# Reshaping a nanobody against a DUF1801 protein

The starting design is a nanobody that sits against a mostly helical surface of its target, a DUF1801 domain-containing protein from Synechococcales.

Target sequence: MKSINRLGTFEDVLASAPQDVRLICQALRALIEELHPDSVEVPRPGEPSVAYGFGEKKMSEAYAYIMPQKSYANLGFYHGASIADSHPTLEGTGARLRHIKIRSIEAVRSPATVKALQDSMVERRTALGLDKA

Starting nanobody: QVQLQESGGGLVQAGGSLRLSCKASGIILRRFITTWYRQAPGKERELVALIMINGFTYTVDSVKGRFTISRDNVQNTVYLEMNNLKPEDTAVYYCNAENVVLFLNYWGQGTQVTVSS

Modelled complex:
């Protein structure tokens, strides 16, 4: 995992989050690193969120983000509309963005969470022309 | 011939300590998420603690500050250090090793922990 800390760190994004939400965000980060060891991580404390992708560009290269909330971690998918038909747990009504509200450590590793992350990685890899022959 | 072997359970008085061990053969635990679960009589199995591949650890609130999970890569063993044990900690404790990328999931047979008042 390559962290681009120009705007701040992963810990800076979590600075005002409750401890249980911080732990969920840390577990989500660990899962993304497991699924995609070469993920590019871009923390943005001003939003606050942490983006994950194949490069630094949010809308073109990122597949997911983690946003701490008061009582949950928001696991967002910048192109979630492209996978929404096969992922009934995705929430949102926008043109592209979808998300899952993660309220526990157990939910981090749920099949719904893991599969949504995997499919978002595949979607973005294909969109960027990074597929293997 | 993957095997997870739990040990270290037993009978202990309230306030006592135990260290559970989960020793693996046929896999290298550093490449797996390792989780301790427990199941009390008449209750559903519940997560107690886990250690992620990158070393992130988590313990549930009911045991926070009393239980510590750790991994010894030389011994290929994951431990659950249990301090200040309470009667409600009485359960069978199970070790689980999972690799979500490879769809591998292994369970030990469990070790009984009994805490008397």
């Amino acid at each position: 995992m390559k962290s681009i800390n120009r705007l701040g760190t992963f810990e800076d994004v979590l600075a005002s989050a409750p401890q249980d939400v911080r732990l969920i965000c840390q577990a989500l980060r660990a899962l993304i690193e497991e699924l995609h060891p070469d993920s590019v991580e871009v923390p943005r404390p001003g939003e606050p969120s942490v983006a994950y992708g194949f490069g630094e560009k949010k809308m073109s290269e990122a597949y997911a983000y983690i946003m701490p909330q008061k009582s949950y971690a928001n696991l967002g998918f910048y192109h979630g509309a492209s996978i929404a038909d096969s992922h009934p747990t995705l929430e949102g009504t926008g043109a592209r963005l979808r998300h899952i509200k993660i309220r526990s450590i157990e939910a981090v590793r749920s099949p719904a969470t893991v599969k949504a992350l995997q499919d978002s990685m595949v979607e973005r890899r294909t969109a960027l022309g990074l597929d293997k022959a | 011939q993957v095997q997870l072997q739990e040990s270290g359970g037993g009978l202990v008085q309230a306030g006592g300590s135990l260290r559970l061990s989960c020793k693996a053969s046929g896999i290298i635990l550093r490449r797996f998420i390792t989780t301790w679960y427990r199941q009390a009589p008449g209750k559903e199995r519940e997560l107690v603690a886990l250690i992620m591949i990158n070393g992130f650890t988590y313990t549930v609130d009911s045991v926070k500050g009393r239980f510590t999970i750790s991994r010894d890569n030389v011994q290929n063993t994951v431990y659950l250090e249990m301090n200040n044990l309470k009667p409600e900690d009485t359960a069978v404790y199970y070790c689980n090793a999972e690799n979500v990328v490879l769809f591998l999931n292994y369970w030990g047979q469990g070790t009984q922990v009994t805490v008397s008042s």

Numbering runs sequentially along each chain, not by an antibody scheme. In the binder's CDR2 loop, Met52, Phe56 and Tyr58 cover a largely nonpolar patch that includes target Leu23, Ala27, Ala30 and Ile105. In CDR3, Glu98 forms a salt bridge with target Arg109. All structures and outcomes here are computed, and none has been tested experimentally.

Each mutant is compared with the working design, the best one so far.

## Tyrosine 58 to glutamate

Problem: Is this change a predicted gain, loss or wash?

Solution: A large loss. Binder Tyr58 rests against target Leu23 and Ile105, whereas the mutant cannot be placed reliably. A charge probably suits these nonpolar neighbours poorly.

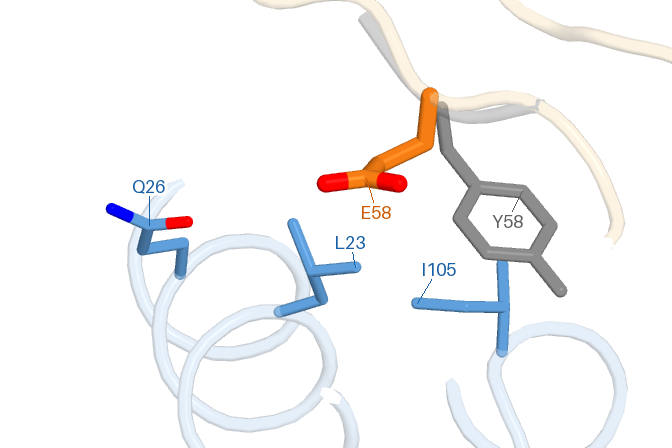
Tyrosine 58 (gray) to glutamate (orange), overlaid on the earlier pose beside target Leu23, Gln26 and Ile105 (blue). The close-ups each come from a single predicted structure, whose polar contacts are dashed; the text counts only contacts that most of the models share.

## Isoleucine 28 to leucine, valine 100 to leucine

Problem: Does this pair strengthen the modelled hold on the target?

Solution: Yes, and both changes carry forward. Binder position 28 makes no lasting contact either way, while Leu100 keeps valine's packing and backbone hydrogen bond with target Glu34. These contacts leave the gain unexplained.

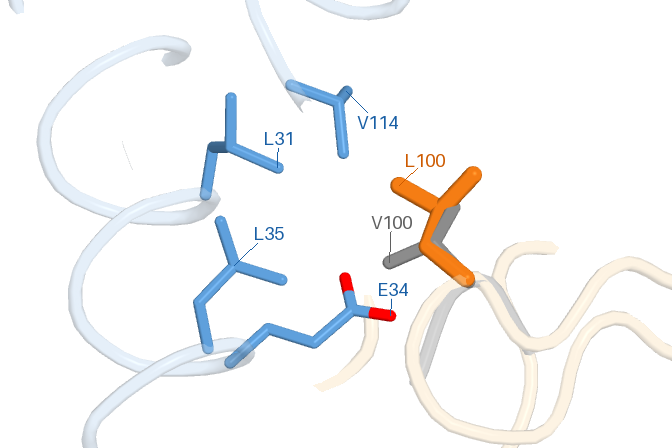
Valine 100 to leucine, near target Leu31, Glu34, Leu35 and Val114.

## Isoleucine 33 to asparagine

Problem: Is this change harmful or helpful to the predicted complex?

Solution: Helpful, so it joins the working design. Binder position 33 leaves target Glu34 but stays against Arg109. Binder Met52 and Leu100 now reach that arginine too, and Leu100 adds target Leu35. A smaller side chain may let its neighbours settle closer.

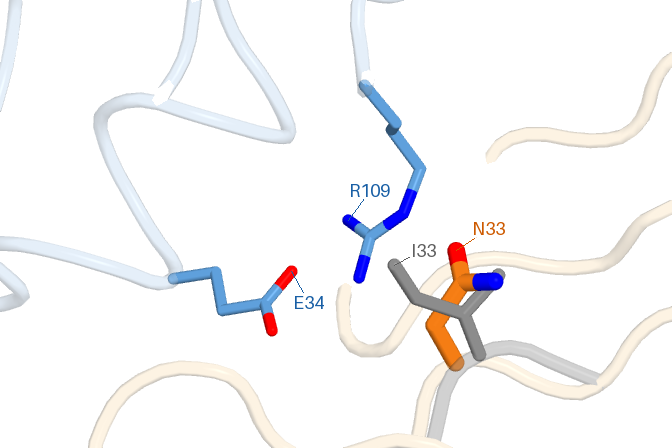
Isoleucine 33 to asparagine, beside target Glu34 and Arg109.

## Asparagine 33 to tyrosine, leucine 50 to phenylalanine, leucine 100 to tryptophan

Problem: What do these changes do to predicted binding?

Solution: They weaken it sharply. Beforehand, binder Asn33 and Leu100 both meet target Arg109, and binder Leu50 grazes target Ile105. Afterwards no dependable pose emerges. Three added aromatics may crowd the interface, though none can be blamed individually.

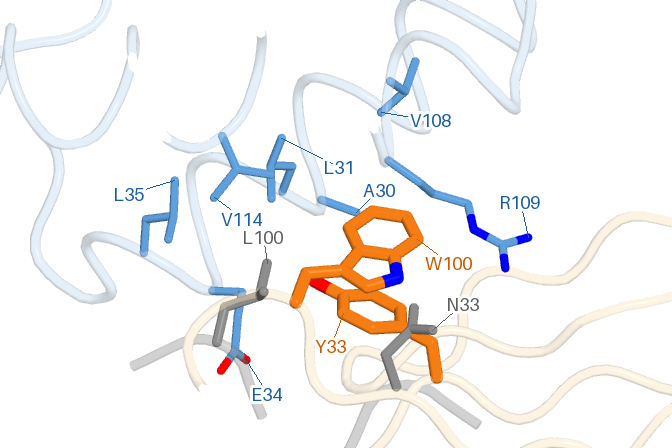
Leucine 100 to tryptophan and asparagine 33 to tyrosine, near target Glu34, Leu35 and Arg109.

## Leucine 50 to isoleucine, phenylalanine 56 to glutamine, asparagine 99 to leucine

Problem: Is the computed result a gain, loss or wash?

Solution: A large loss, with no convincing placement. Binder Leu50 and Asn99 only brush the target, while Phe56 lies against target Leu23, Gln26, Ala27 and Ile105. Losing that ring is a plausible but unproven cause.

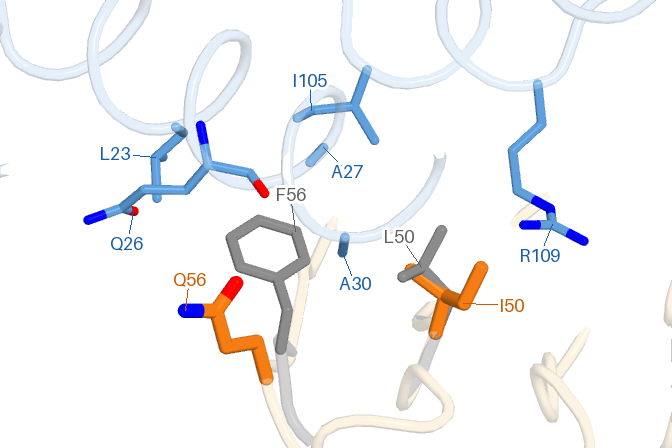
Phenylalanine 56 to glutamine and leucine 50 to isoleucine, overlaid on the earlier pose near target Leu23, Ala27 and Ile105.

## Tyrosine 58 to histidine

Problem: Is histidine expected to strengthen the binder's hold?

Solution: No, predicted binding gets weaker. Histidine keeps the contact with target Ile105 and adds a hydrogen bond to Glu106, but binder Asn54 loses its bond to target Glu33. A new hydrogen bond need not mean a net gain.

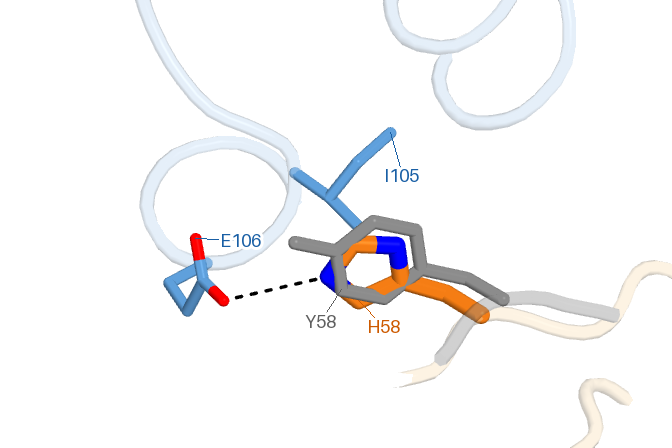
Tyrosine 58 to histidine, beside target Ile105 and Glu106.

## Asparagine 54 to phenylalanine, phenylalanine 56 to alanine

Problem: Does this pair harm or help the modelled complex?

Solution: It harms it greatly, leaving the pose uncertain. Phenylalanine's side chain cannot replace binder Asn54's hydrogen bond to target Glu33, and alanine is probably too short to span target Leu23 and Ile105. Either change could be responsible.

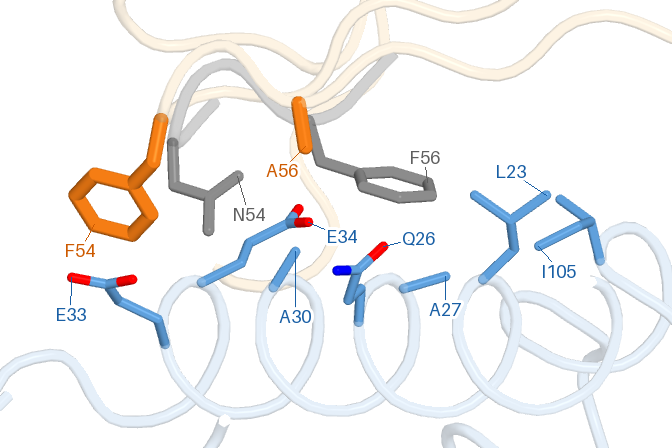
Asparagine 54 to phenylalanine and phenylalanine 56 to alanine, overlaid on the earlier pose near target Leu23, Glu33 and Ile105.

## Phenylalanine 103 to lysine

Problem: What happens to predicted binding?

Solution: It strengthens, and the working design takes the lysine. Neither side chain touches the target consistently, so direct contacts offer no explanation.

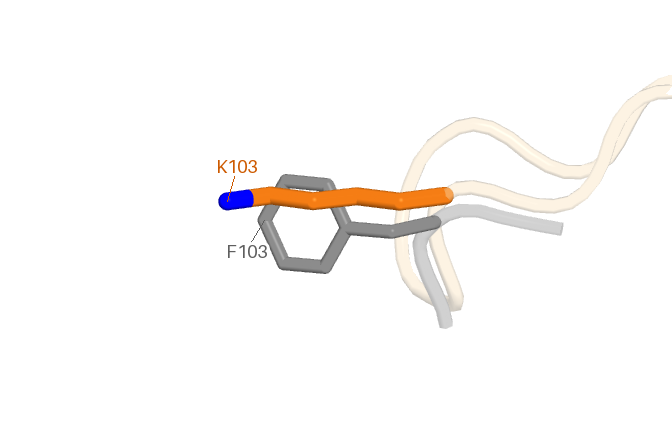
Phenylalanine 103 to lysine, with no target residue close enough to draw.

## Phenylalanine 56 to methionine

Problem: Is methionine a predicted gain, loss or wash?

Solution: A large loss. It keeps target Gln26 and Ala27 but gives up Leu23 and Ile105. Binder Met52 also parts from target Leu31, and binder Asn54 from target Ala30 and Glu33. A new hydrogen bond from binder Asn33 to target Glu34 does not compensate. The rigid ring may help seat the whole loop.

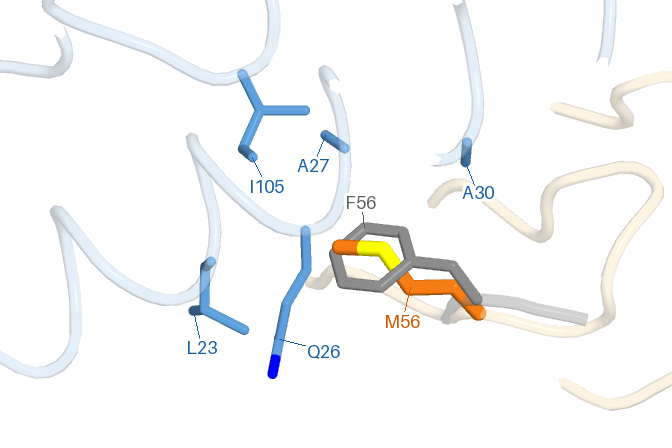
Phenylalanine 56 to methionine, near target Leu23, Gln26, Ala27 and Ile105.

## Asparagine 54 to tyrosine, tyrosine 58 to valine, valine 101 to arginine

Problem: Do these changes tighten the modelled hold?

Solution: No, they loosen it greatly, and no reliable pose remains. The original residues meet target Ala30 and Glu33, Leu23 and Ile105, and Leu35, respectively. With all three sites disturbed, the cause is unresolved.

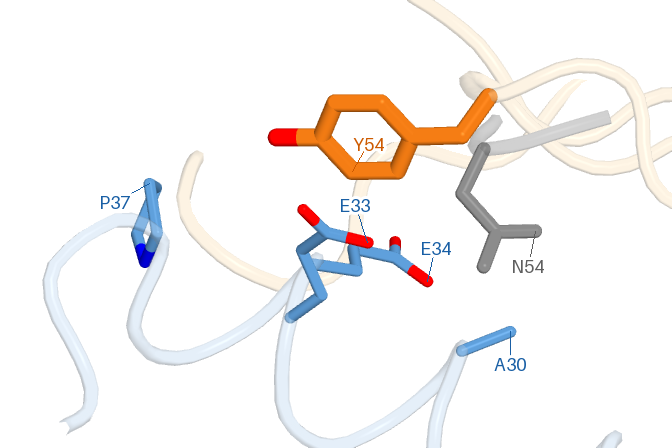
Asparagine 54 to tyrosine, near target Ala30, Glu33 and Glu34.

## Tyrosine 58 to tryptophan, valine 101 to leucine

Problem: Is this pair predicted to be harmful or helpful?

Solution: Very harmful. Binder Tyr58 fits against target Leu23 and Ile105, and binder Val101 against target Leu35, but the mutant has no clear placement. Both replacements preserve the general chemistry, so extra bulk at either site may be responsible.

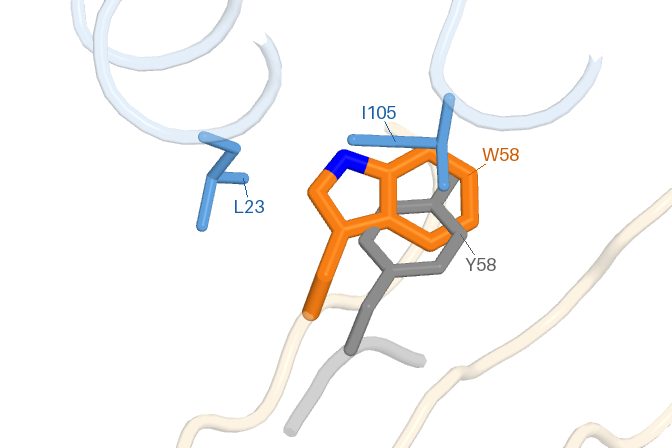
Tyrosine 58 to tryptophan, beside target Leu23 and Ile105.

## Leucine 28 to isoleucine, asparagine 33 to alanine, lysine 103 to glutamate

Problem: What does this combination do to computed binding?

Solution: It strengthens it, and all three changes stay. Where binder Asn33 pressed against target Arg109, alanine only skims Glu34 and Arg109. Binder positions 28 and 103 still lack stable contacts. The result fits a preference for a small residue at 33 without isolating it.

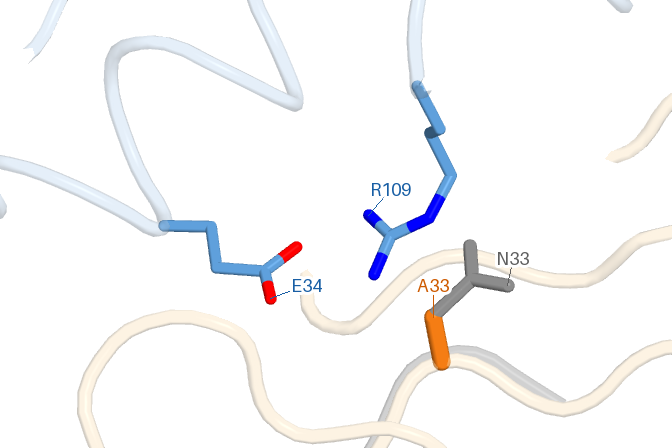
Asparagine 33 to alanine, beside target Glu34 and Arg109.

## Tyrosine 58 to leucine

Problem: Does the prediction show a gain, loss or wash?

Solution: A loss. In the working design, binder Tyr58 touches target Ile105, while leucine reaches Leu23 as well. The contacts do not explain the decline, though tyrosine's flat shape may fit better.

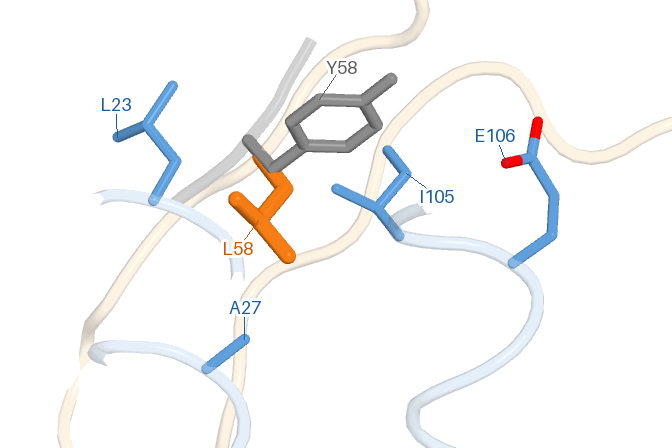
Tyrosine 58 to leucine, near target Leu23, Ala27 and Ile105.

## Tyrosine 58 to glutamate in the current design

Problem: Does glutamate strengthen the predicted hold in this setting?

Solution: No, it weakens it greatly. This mutant does settle on the target, keeping Ile105 and adding Leu23. Those nonpolar neighbours probably shield its charge from water without supplying a partner.

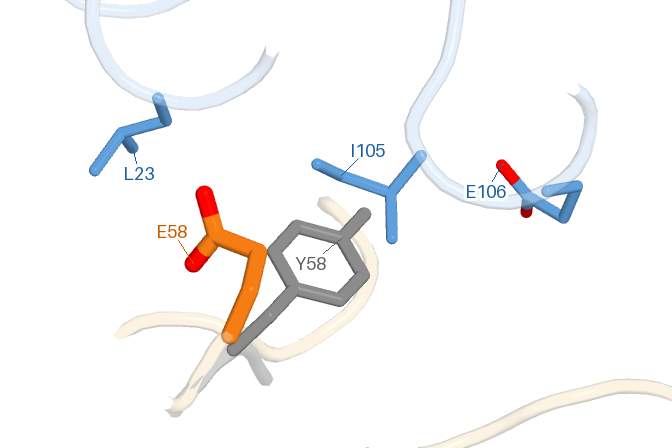
Tyrosine 58 to glutamate, near target Leu23, Ile105 and Glu106.

## Leucine 50 to tyrosine, asparagine 54 to tyrosine

Problem: Do these tyrosines harm or help the computed complex?

Solution: They harm it severely. Binder Leu50 leans on target Arg109, and binder Asn54 touches target Ala30 and bonds to Glu33. The mutant finds no trustworthy pose, perhaps because one or both rings lack room.

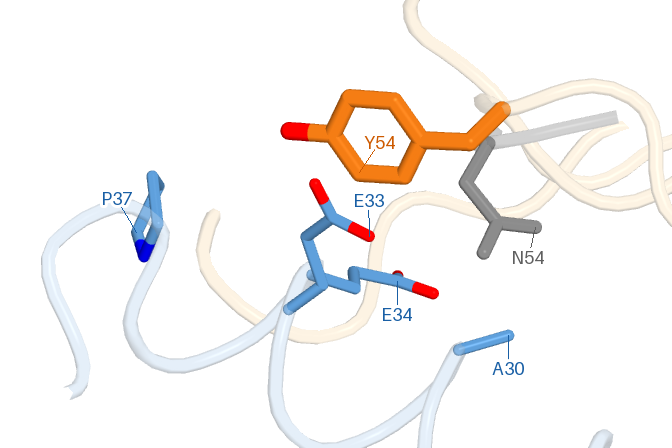
Asparagine 54 to tyrosine, overlaid on the earlier pose near target Ala30, Glu33 and Glu34.

## Methionine 52 to histidine, glutamate 98 to tyrosine

Problem: How does predicted binding respond to this pair?

Solution: It falls steeply, and the placement becomes uncertain. Binder Met52 nestles among target Ala27, Ala30, Leu31 and Arg109, while binder Glu98 pairs with that arginine. Losing the flexible nonpolar chain, the salt bridge or both could explain the fall.

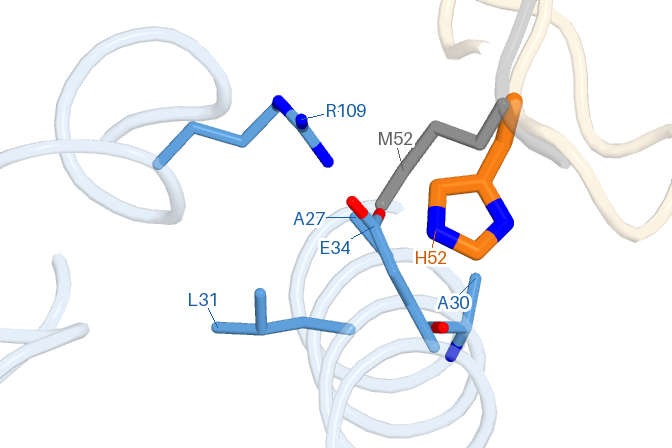
Methionine 52 to histidine, overlaid on the earlier pose near target Ala27, Ala30, Leu31 and Arg109.

## The final design

The best design comes from the mutant that introduces Ala33 and Glu103. It also carries Leu100, while position 28 is back to isoleucine. Its interface is modelled with confidence, and its predicted binding is far better than the starting design's.

Final nanobody: QVQLQESGGGLVQAGGSLRLSCKASGIILRRFATTWYRQAPGKERELVALIMINGFTYTVDSVKGRFTISRDNVQNTVYLEMNNLKPEDTAVYYCNAENLVLELNYWGQGTQVTVSS

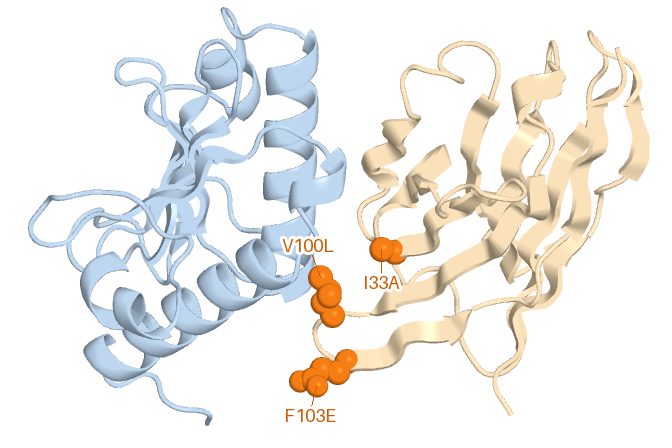
The final complex, with the target pale blue, the binder pale orange and side chains that differ from the start as orange spheres.

## What this target wants

The predictions favor a nonpolar CDR2 face, with binder Met52, Phe56 and Tyr58 over the patch around target Leu23, Ala27 and Ile105. Single changes give the clearest evidence: phenylalanine beats methionine at 56, and tyrosine beats histidine, leucine and especially glutamate at 58.

Around this face, the favored design bonds binder Asn54 to target Glu33 and pairs binder Glu98 with target Arg109. Its aliphatic Leu100 and Val101 cover target Leu35, with Leu100's backbone bonding to target Glu34. These binder positions change only in combination, so their individual needs are less certain. A small residue appears to suit binder position 33, and either charge is accommodated at 103.

The predictions argue against removing the ring at binder position 56, placing a negative charge at 58, or enlarging several interface side chains at once.